# Side-chain edits in a minibinder against a Fodinibius cyclic nucleotide-binding domain-containing protein

A surface that mixes aromatic and aliphatic side chains with charged ones poses a chemical problem, because a binder must shield the nonpolar groups from water without stranding the polar ones. The site examined here, a largely helical face of a cyclic nucleotide-binding domain-containing protein from Fodinibius sp., was such a surface. All structures and outcomes below were predicted by computation, and none was measured.

Target sequence: METTIERVIFLQGIELFEDISSEQLAHLAGITKSFSADAGQSLFKEGDRSQSMFILINGNVHLLRDGELRKELTESVAIGVWGFFDGEERLMSATCKEESHFLVIDRIDFYDLLEDRVQLSQGLLKYFVKRIRKLTELSDAVV

Starting sequence of the 64-residue minibinder: MTERIDSIFDKAWKILKILFDHLDKHRDDPEAQDALRLLEKLFEDNGGDIFADFLKRFKRRKKR

Modelled complex:
């Protein structure tokens, strides 16, 4: 994924960014870095400080907690989001099951971008409002 | 006897607080006003229980 345009098109498909305009995604794409991991490579371990977010382009990532597999990710998705915003510890370990390719966003670069771009914060707020609403509905359905 | 604290809800609320604080710094910007209005709608649509708790904790710490 070599051009900014290709990265913008890719980022448009990521659920976390669904409410962010193409113009703002171009700025976000400008702070992304390409990263590849081998089969068996660890992206981060439970308890590590969160310094970056990984966006899976292709591959297979296992999320583990206490040594137990919690989730297998094979679709384009953002990984390590929860601790990314506040810089707290990773909640899970992330290990690649096969060769995997990512875009990486460093936390420092992301916050620098947010300070100057209200529209980015607006889009992220809208996404998280929708997500909390959905989680509340699932909780009500279970009860 | 610890209260059950759902980590996913706690993390989601922390994210909203970070975004809210940033948008509130720019409250004279119409886009920030629109975004803050979305947060208000979340409280209205959910009957306020979960989000009223969040606001009481947030406002109480700011005004003391």

Each design was made from the current lead and compared with it, beginning with the starting sequence. Edited positions always belonged to the binder.

Design 1. The edits were lysine 11 to methionine and isoleucine 18 to asparagine, both in helix 1. The starting binder could not be placed reliably on the target, so the old residues had no assignable partners. Predicted affinity for the target worsened, and the pair was dropped. One edit removed a charge and the other made a nonpolar position polar, but placement remained uncertain and offered no explanation.

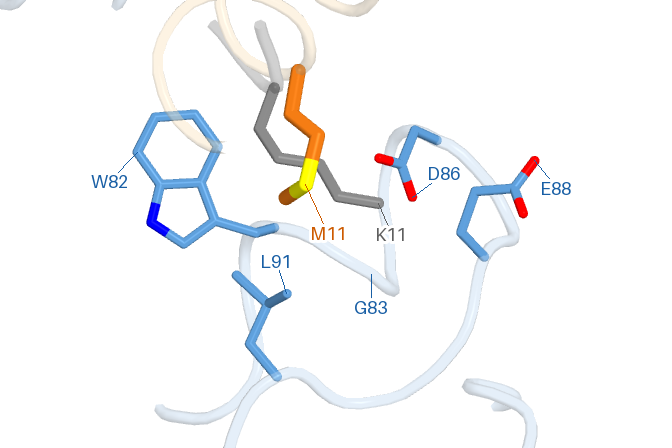
Binder lysine 11 to methionine, with the old side chain in gray, the new one in orange, and target residues including Trp82, Asp86 and Glu88 in blue. Each close-up shows one of several predicted models, with close polar atoms joined by dashes; the discussion ignores those that don't recur across predictions.

Design 2. Next came leucine 23 to tyrosine in helix 1 and aspartate 45 to alanine in helix 2, again with no dependable contacts for the old residues. Together they hurt predicted binding, and the starting sequence remained the current lead. No trustworthy arrangement of the complex emerged, and the loss could not be traced to either edit.

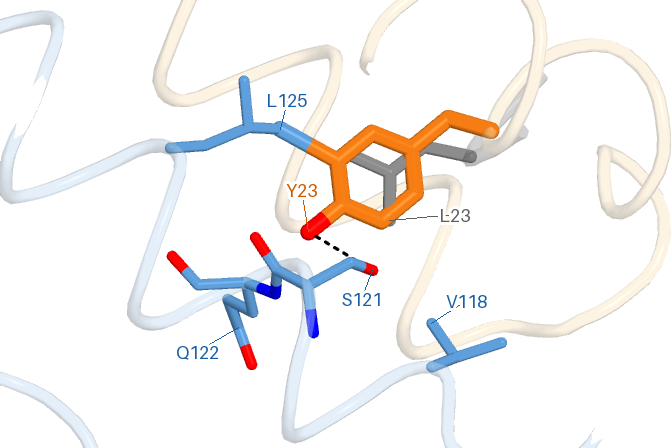
Binder leucine 23 to tyrosine, with target Val118, Ser121, Gln122 and Leu125.

Design 3. Alanine 35 to leucine, at a helix 2 position whose partners were undefined, weakened predicted binding and was not kept. This single edit added nonpolar bulk, but with the binder's position still unresolved, the reason for its cost was unknown.

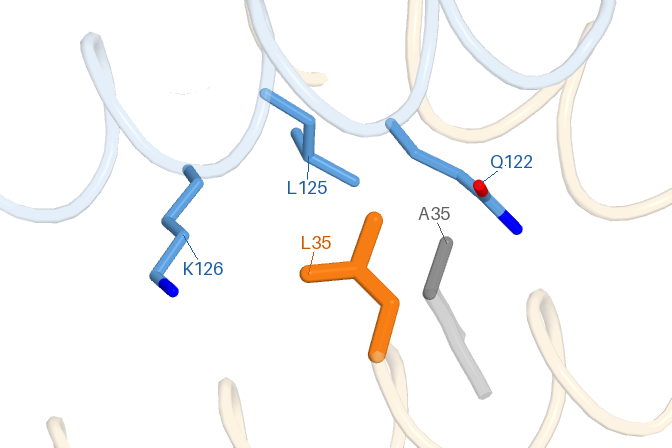
Binder alanine 35 to leucine, with target Gln122, Leu125 and Lys126.

Design 4. Leucine 38 to aspartate replaced a helix 2 residue that likewise had no assignable contacts. With the current lead as the baseline, the edit raised predicted affinity and was carried forward. The binder now took up a well-defined position, in which Asp38 formed a hydrogen bond with target Gln122. A carboxylate can accept such a bond from a glutamine amide, which a leucine side chain cannot, and this directional interaction may have helped set the register of helix 2.

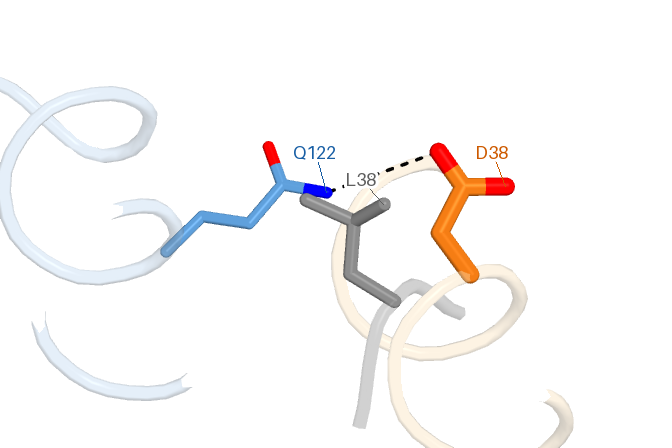
Binder leucine 38 to aspartate, with target Gln122 and the old binder laid onto the new pose.

Design 5. The edit was phenylalanine 20 to leucine, in helix 1, where the ring only grazed target Leu125. Modelled affinity worsened, and Phe20 was retained. The complex also lost its defined arrangement. So faint a contact did not account for this, although the ring may have supported the packing of the binder's own helices.

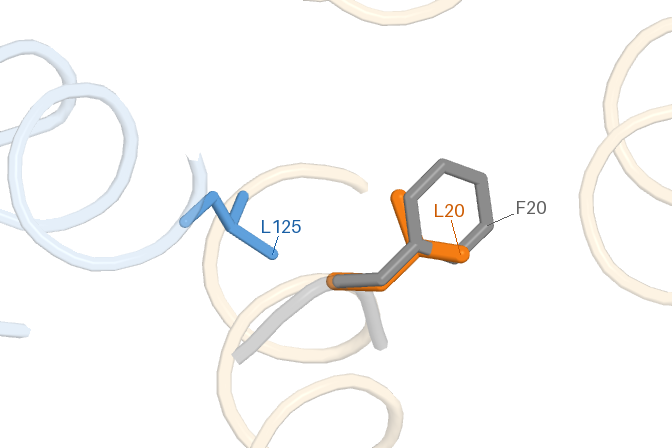
Binder phenylalanine 20 to leucine, with target Leu125.

Design 6. This design combined lysine 14 to alanine with leucine 19 to valine, both in helix 1. Lys14 had formed salt bridges with target Asp86 and Glu88, while Leu19 had nestled among target Phe85, Leu124, Leu125 and Phe128. The pair hurt predicted binding severely and was discarded. No reliable placement remained. Alanine cannot pair with the acidic residues, and valine reaches less far into a hydrophobic cluster, so either edit or both could have been responsible.

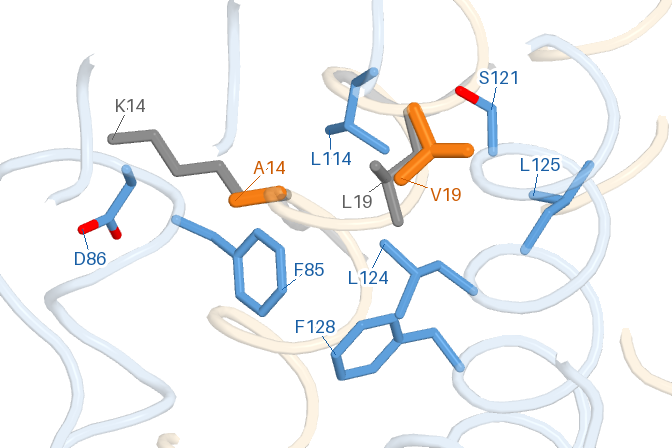
Binder leucine 19 to valine and lysine 14 to alanine, with target residues including Phe85, Asp86, Leu124, Leu125 and Phe128.

Design 7. Leucine 16 to serine in helix 1 accompanied isoleucine 50 to glutamine in helix 3. Leu16 had rested against target Leu125, Phe128, Val129 and Ile132, and Ile50 against target Thr136. The edits had little effect on predicted binding, and the current lead stood. Ser16 only brushed the same partners, Gln50 lightly met target Ile132 and Thr136, and binder Leu23 shifted from target Leu125 to Ser121. The contacts did not explain why so much nonpolar packing could be given up.

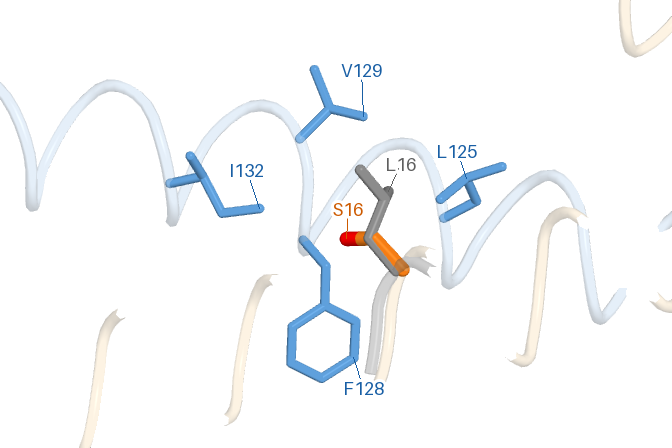
Binder leucine 16 to serine, with target Leu125, Phe128, Val129 and Ile132.

Design 8. Phenylalanine 9 to isoleucine replaced a helix 1 ring that lay against target Ile132, Leu135 and Thr136. Relative to the current lead, predicted affinity stayed near baseline, and the edit was not adopted. Ile9 kept the contacts with Leu135 and Thr136 but lost Ile132. Elsewhere, binder Ile5 settled against target Ser139, and binder Leu39 left target Gln122. A branched aliphatic side chain apparently covered this patch about as well as an aromatic one.

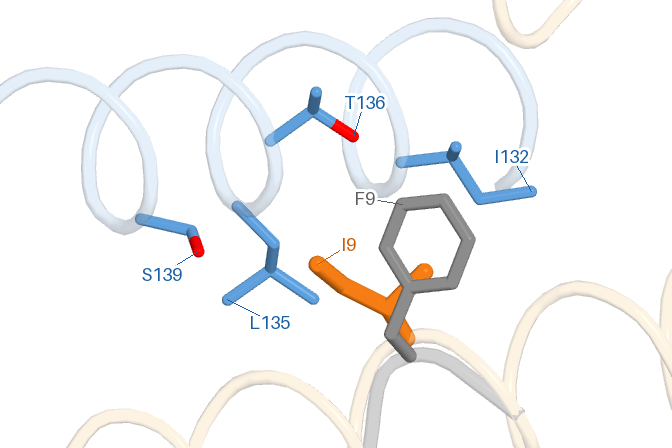
Binder phenylalanine 9 to isoleucine, with target Ile132, Leu135, Thr136 and Ser139.

Design 9. The edits were isoleucine 5 to phenylalanine in helix 1 and isoleucine 50 to tryptophan in helix 3. Ile5 had made glancing contact with target Leu135, Ser139 and Val142, and Ile50 had leaned on target Thr136. Computed affinity worsened, and neither edit was kept. The binder's position became uncertain. One or both rings may have been too bulky, but their effects were not separated.

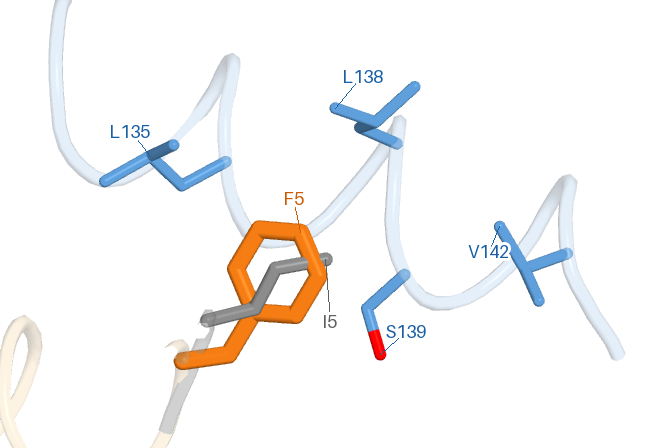
Binder isoleucine 5 to phenylalanine, with target Leu135, Leu138, Ser139 and Val142.

Design 10. Next came isoleucine 15 to leucine in helix 1 and phenylalanine 51 to arginine in helix 3. Ile15 had sat among the rings of target Trp82, Phe85 and Phe128, while Phe51 had covered target Val129 and Ile132. The pair greatly hurt predicted binding and was dropped. The complex could no longer be modelled with confidence. Placing a charge against a nonpolar patch was one plausible cause, and the altered branching at position 15 was another.

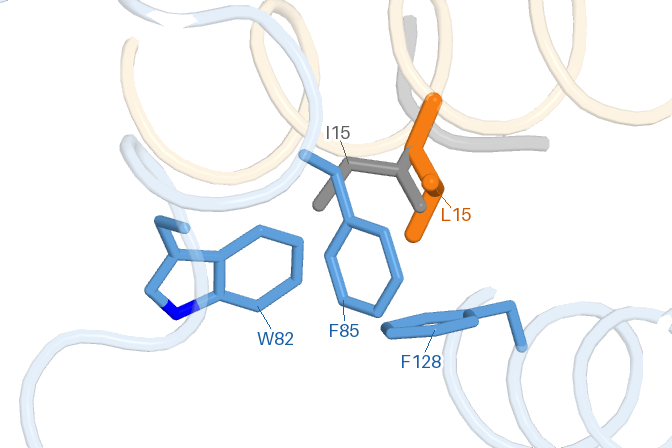
Binder isoleucine 15 to leucine, with target Trp82, Phe85 and Phe128.

Design 11. Alanine 12 to aspartate changed a helix 1 residue that touched target Trp82 and Ile132. The edit improved predicted binding by a large margin, and this design became the current lead. Asp12 kept both neighbours and also lay against target Arg131, forming a salt bridge with it. That charge pair probably outweighed the contacts lost between binder Ile8 and target Leu135 and between binder Leu39 and target Gln122, since electrostatic attraction is screened less in nonpolar surroundings.

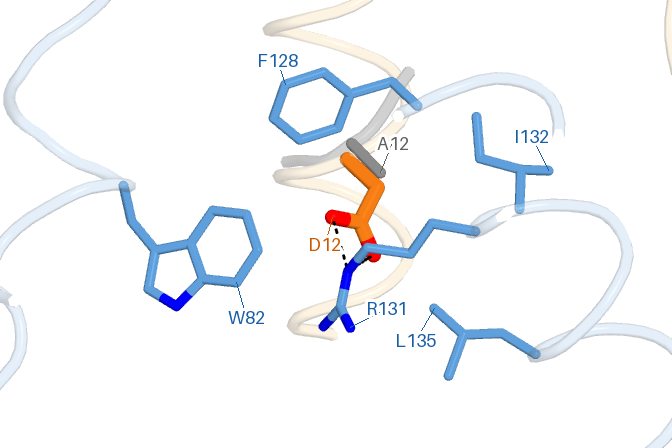
Binder alanine 12 to aspartate, with target Trp82, Phe128, Arg131, Ile132 and Leu135.

Design 12. Leucine 23 to phenylalanine in helix 1 was paired with leucine 42 to alanine in helix 2. Leu23 had contacted target Val118 and Leu125, and Leu42 had contacted target Lys126 and Val129. Against the current lead, the pair raised predicted affinity and was carried forward. Phe23 kept the old partners and added target Ser121, whereas Ala42 only skimmed its former ones. Binder Phe9, Phe20 and Asp38 gained packing against target Thr136, Leu125 and Lys126, respectively. Redistributing bulk may have let the helices seat more closely, though neither edit could be credited alone.

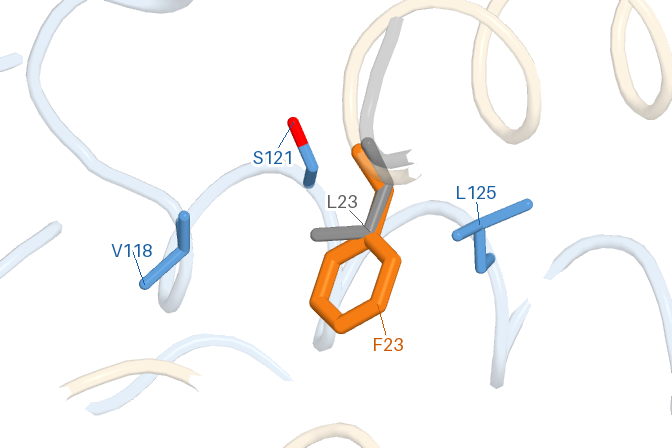
Binder leucine 23 to phenylalanine, with target Val118, Ser121 and Leu125.

Design 13. The edits were isoleucine 15 to leucine in helix 1 and phenylalanine 43 to tyrosine in helix 2. In the current lead, Ile15 met target Phe85 and Phe128, and Phe43 met target Val129. Predicted affinity worsened sharply, and both edits were discarded. No dependable placement survived. Leu15 had now appeared in two large losses, which cast suspicion on it, but it was never tested alone, and burial of the tyrosine hydroxyl could also have been costly.

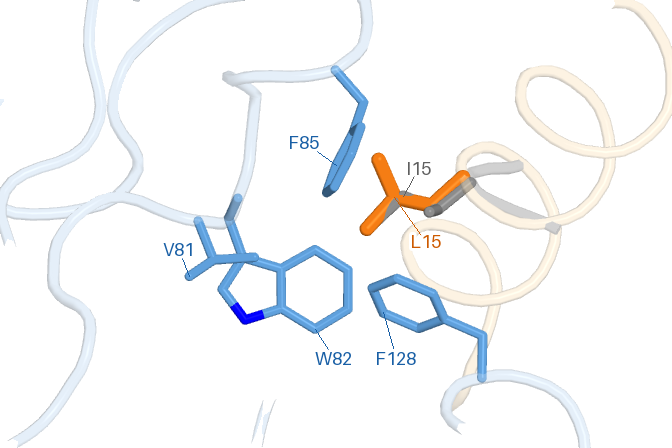
Binder isoleucine 15 to leucine, with target Val81, Trp82, Phe85 and Phe128.

Design 14. This design concerned isoleucine 15 to valine, at the same helix 1 position facing target Phe85 and Phe128. It left predicted binding essentially unchanged, and Ile15 stayed. Val15 touched both rings as well as target Trp82, while binder Lys11 lost its salt bridge with target Glu88. Valine shares isoleucine's branch at the beta carbon and leucine does not, suggesting that shape mattered more here than exact size.

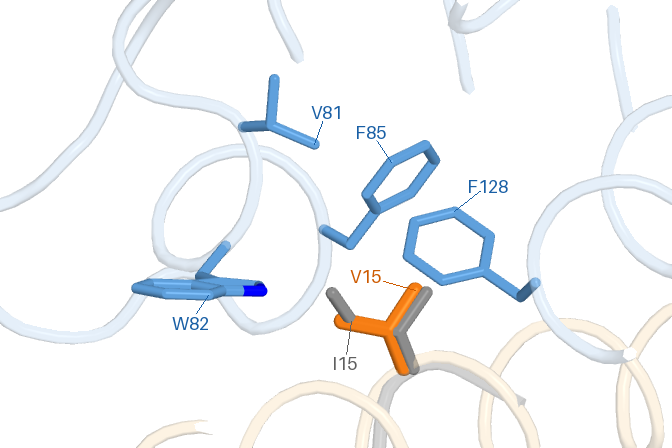
Binder isoleucine 15 to valine, with target Val81, Trp82, Phe85 and Phe128.

Design 15. Phenylalanine 51 to methionine replaced the helix 3 ring lying over target Val129 and Ile132. The edit weakened predicted binding greatly and was not kept. Met51 made no persistent contact with the target. Binder Phe9 also lost target Ile132, binder Leu16 lost target Phe128, and binder Phe23 moved from target Ser121 to Gln122. Nonpolar character alone thus seemed insufficient, and the rigid ring may have braced the surrounding interface in a way that a flexible chain could not.

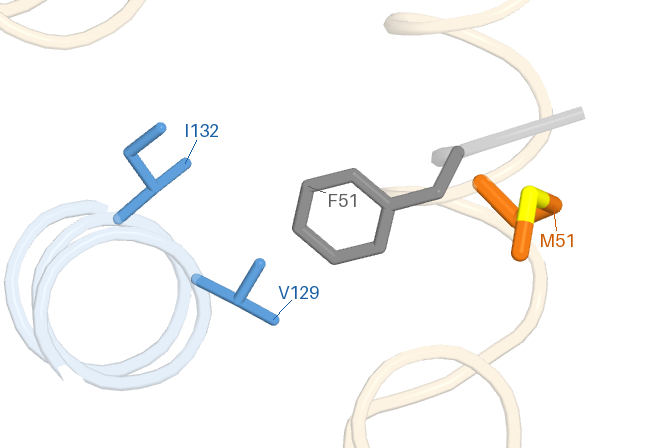
Binder phenylalanine 51 to methionine, with target Val129 and Ile132.

Design 16. Serine 7 to glutamate in helix 1 and aspartate 45 to glutamate in helix 2 changed residues without lasting target contacts. With the current lead as the baseline, they raised predicted affinity and were carried forward. Glu7 formed a salt bridge with target Arg65, while Glu45 remained unengaged. Binder Glu3 gained contact with target Met92 and binder Leu16 with target Val129, although binder Lys11 and Lys14 lost their salt bridges to target Asp86. The new charge pair offered a plausible explanation, but the edits were not tested separately.

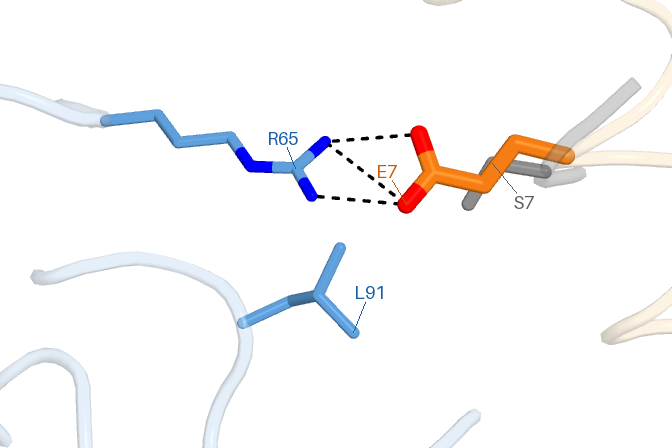
Binder serine 7 to glutamate, with target Arg65 and Leu91.

Design 17. The edits were glutamate 31 to glycine and alanine 35 to leucine, both in helix 2. Glu31 had lightly touched target Val118 and Gln119, and Ala35 had rested on target Gln122. Predicted affinity was roughly maintained, and the current lead stood. Gly31 had no stable partner, while Leu35 lay against Gln119 and Gln122 and made a backbone hydrogen bond with the latter. Binder Met1 gained target Glu68, and binder Phe23 exchanged target Ser121 for Gln122. These gains may have been offset as binder Leu16 lost target Val129 and binder His22 lost target Leu114.

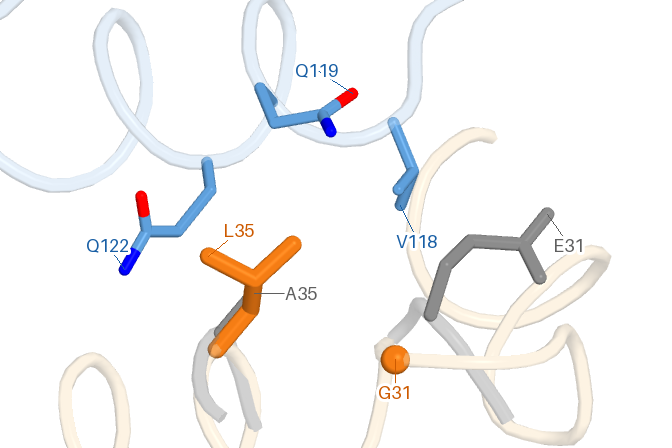
Binder alanine 35 to leucine and glutamate 31 to glycine, with target Val118, Gln119 and Gln122.

Design 18. Alanine 35 to leucine was then examined alone, replacing the helix 2 methyl group beside target Gln122. It made no appreciable difference to predicted binding and was not adopted. Leu35 reached target Val118, Gln119 and Gln122, again with the backbone hydrogen bond. However, binder Phe23 traded target Ser121 for Gln122, and binder Asp38 lost its packing against target Lys126. The extra bulk seemed to rearrange contacts without net benefit, and it had been unfavorable in the starting sequence.

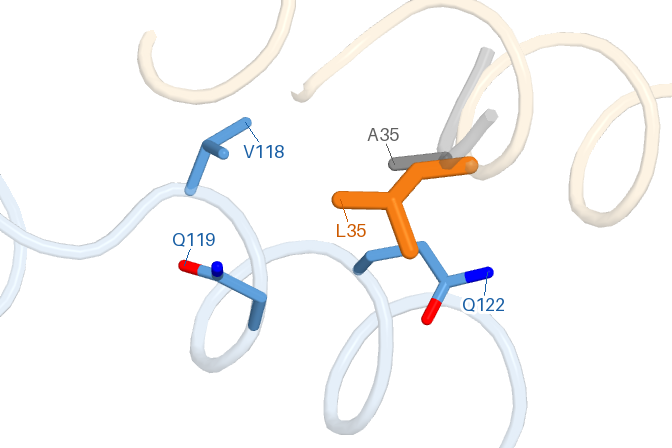
Binder alanine 35 to leucine, with target Val118, Gln119 and Gln122.

Design 16 was the best overall, with a confidently modelled interface and far better predicted binding than the start. It carried serine 7 to glutamate, alanine 12 to aspartate, leucine 23 to phenylalanine, leucine 38 to aspartate, leucine 42 to alanine and aspartate 45 to glutamate.

Final sequence: MTERIDEIFDKDWKILKILFDHFDKHRDDPEAQDALRDLEKAFEENGGDIFADFLKRFKRRKKR

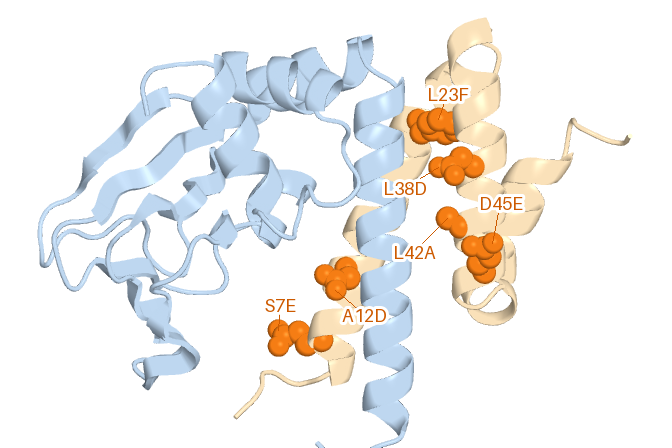
The whole final complex, with the target in pale blue, the binder in pale orange, and side chains that differ from the start as orange spheres.

The predictions favored a binder that laid a nonpolar face of helix 1 across target Trp82, Phe85, Leu125, Phe128 and Ile132. That face held a beta-branched residue at binder position 15 and leucine at 19, extended by phenylalanine at 23 toward target Val118. Helix 3 supplied a phenylalanine at 51 over target Val129 and Ile132. Binder positions 9, 16 and 50 tolerated some substitution.

The predictions also favored acidic side chains wherever the target offered a specific partner. The clearest cases were binder Asp12 against target Arg131 and binder Asp38 against target Gln122 and, in the final model, Lys126. Binder Glu7 against target Arg65 had less direct support. The predictions argued against giving up the rings at binder positions 51 and 20, and showed no benefit from enlarging position 35. On the weaker evidence of paired edits, they also disfavored leucine at 15, trimming Lys14 and Leu19 together, and placing large aromatic residues at both 5 and 50.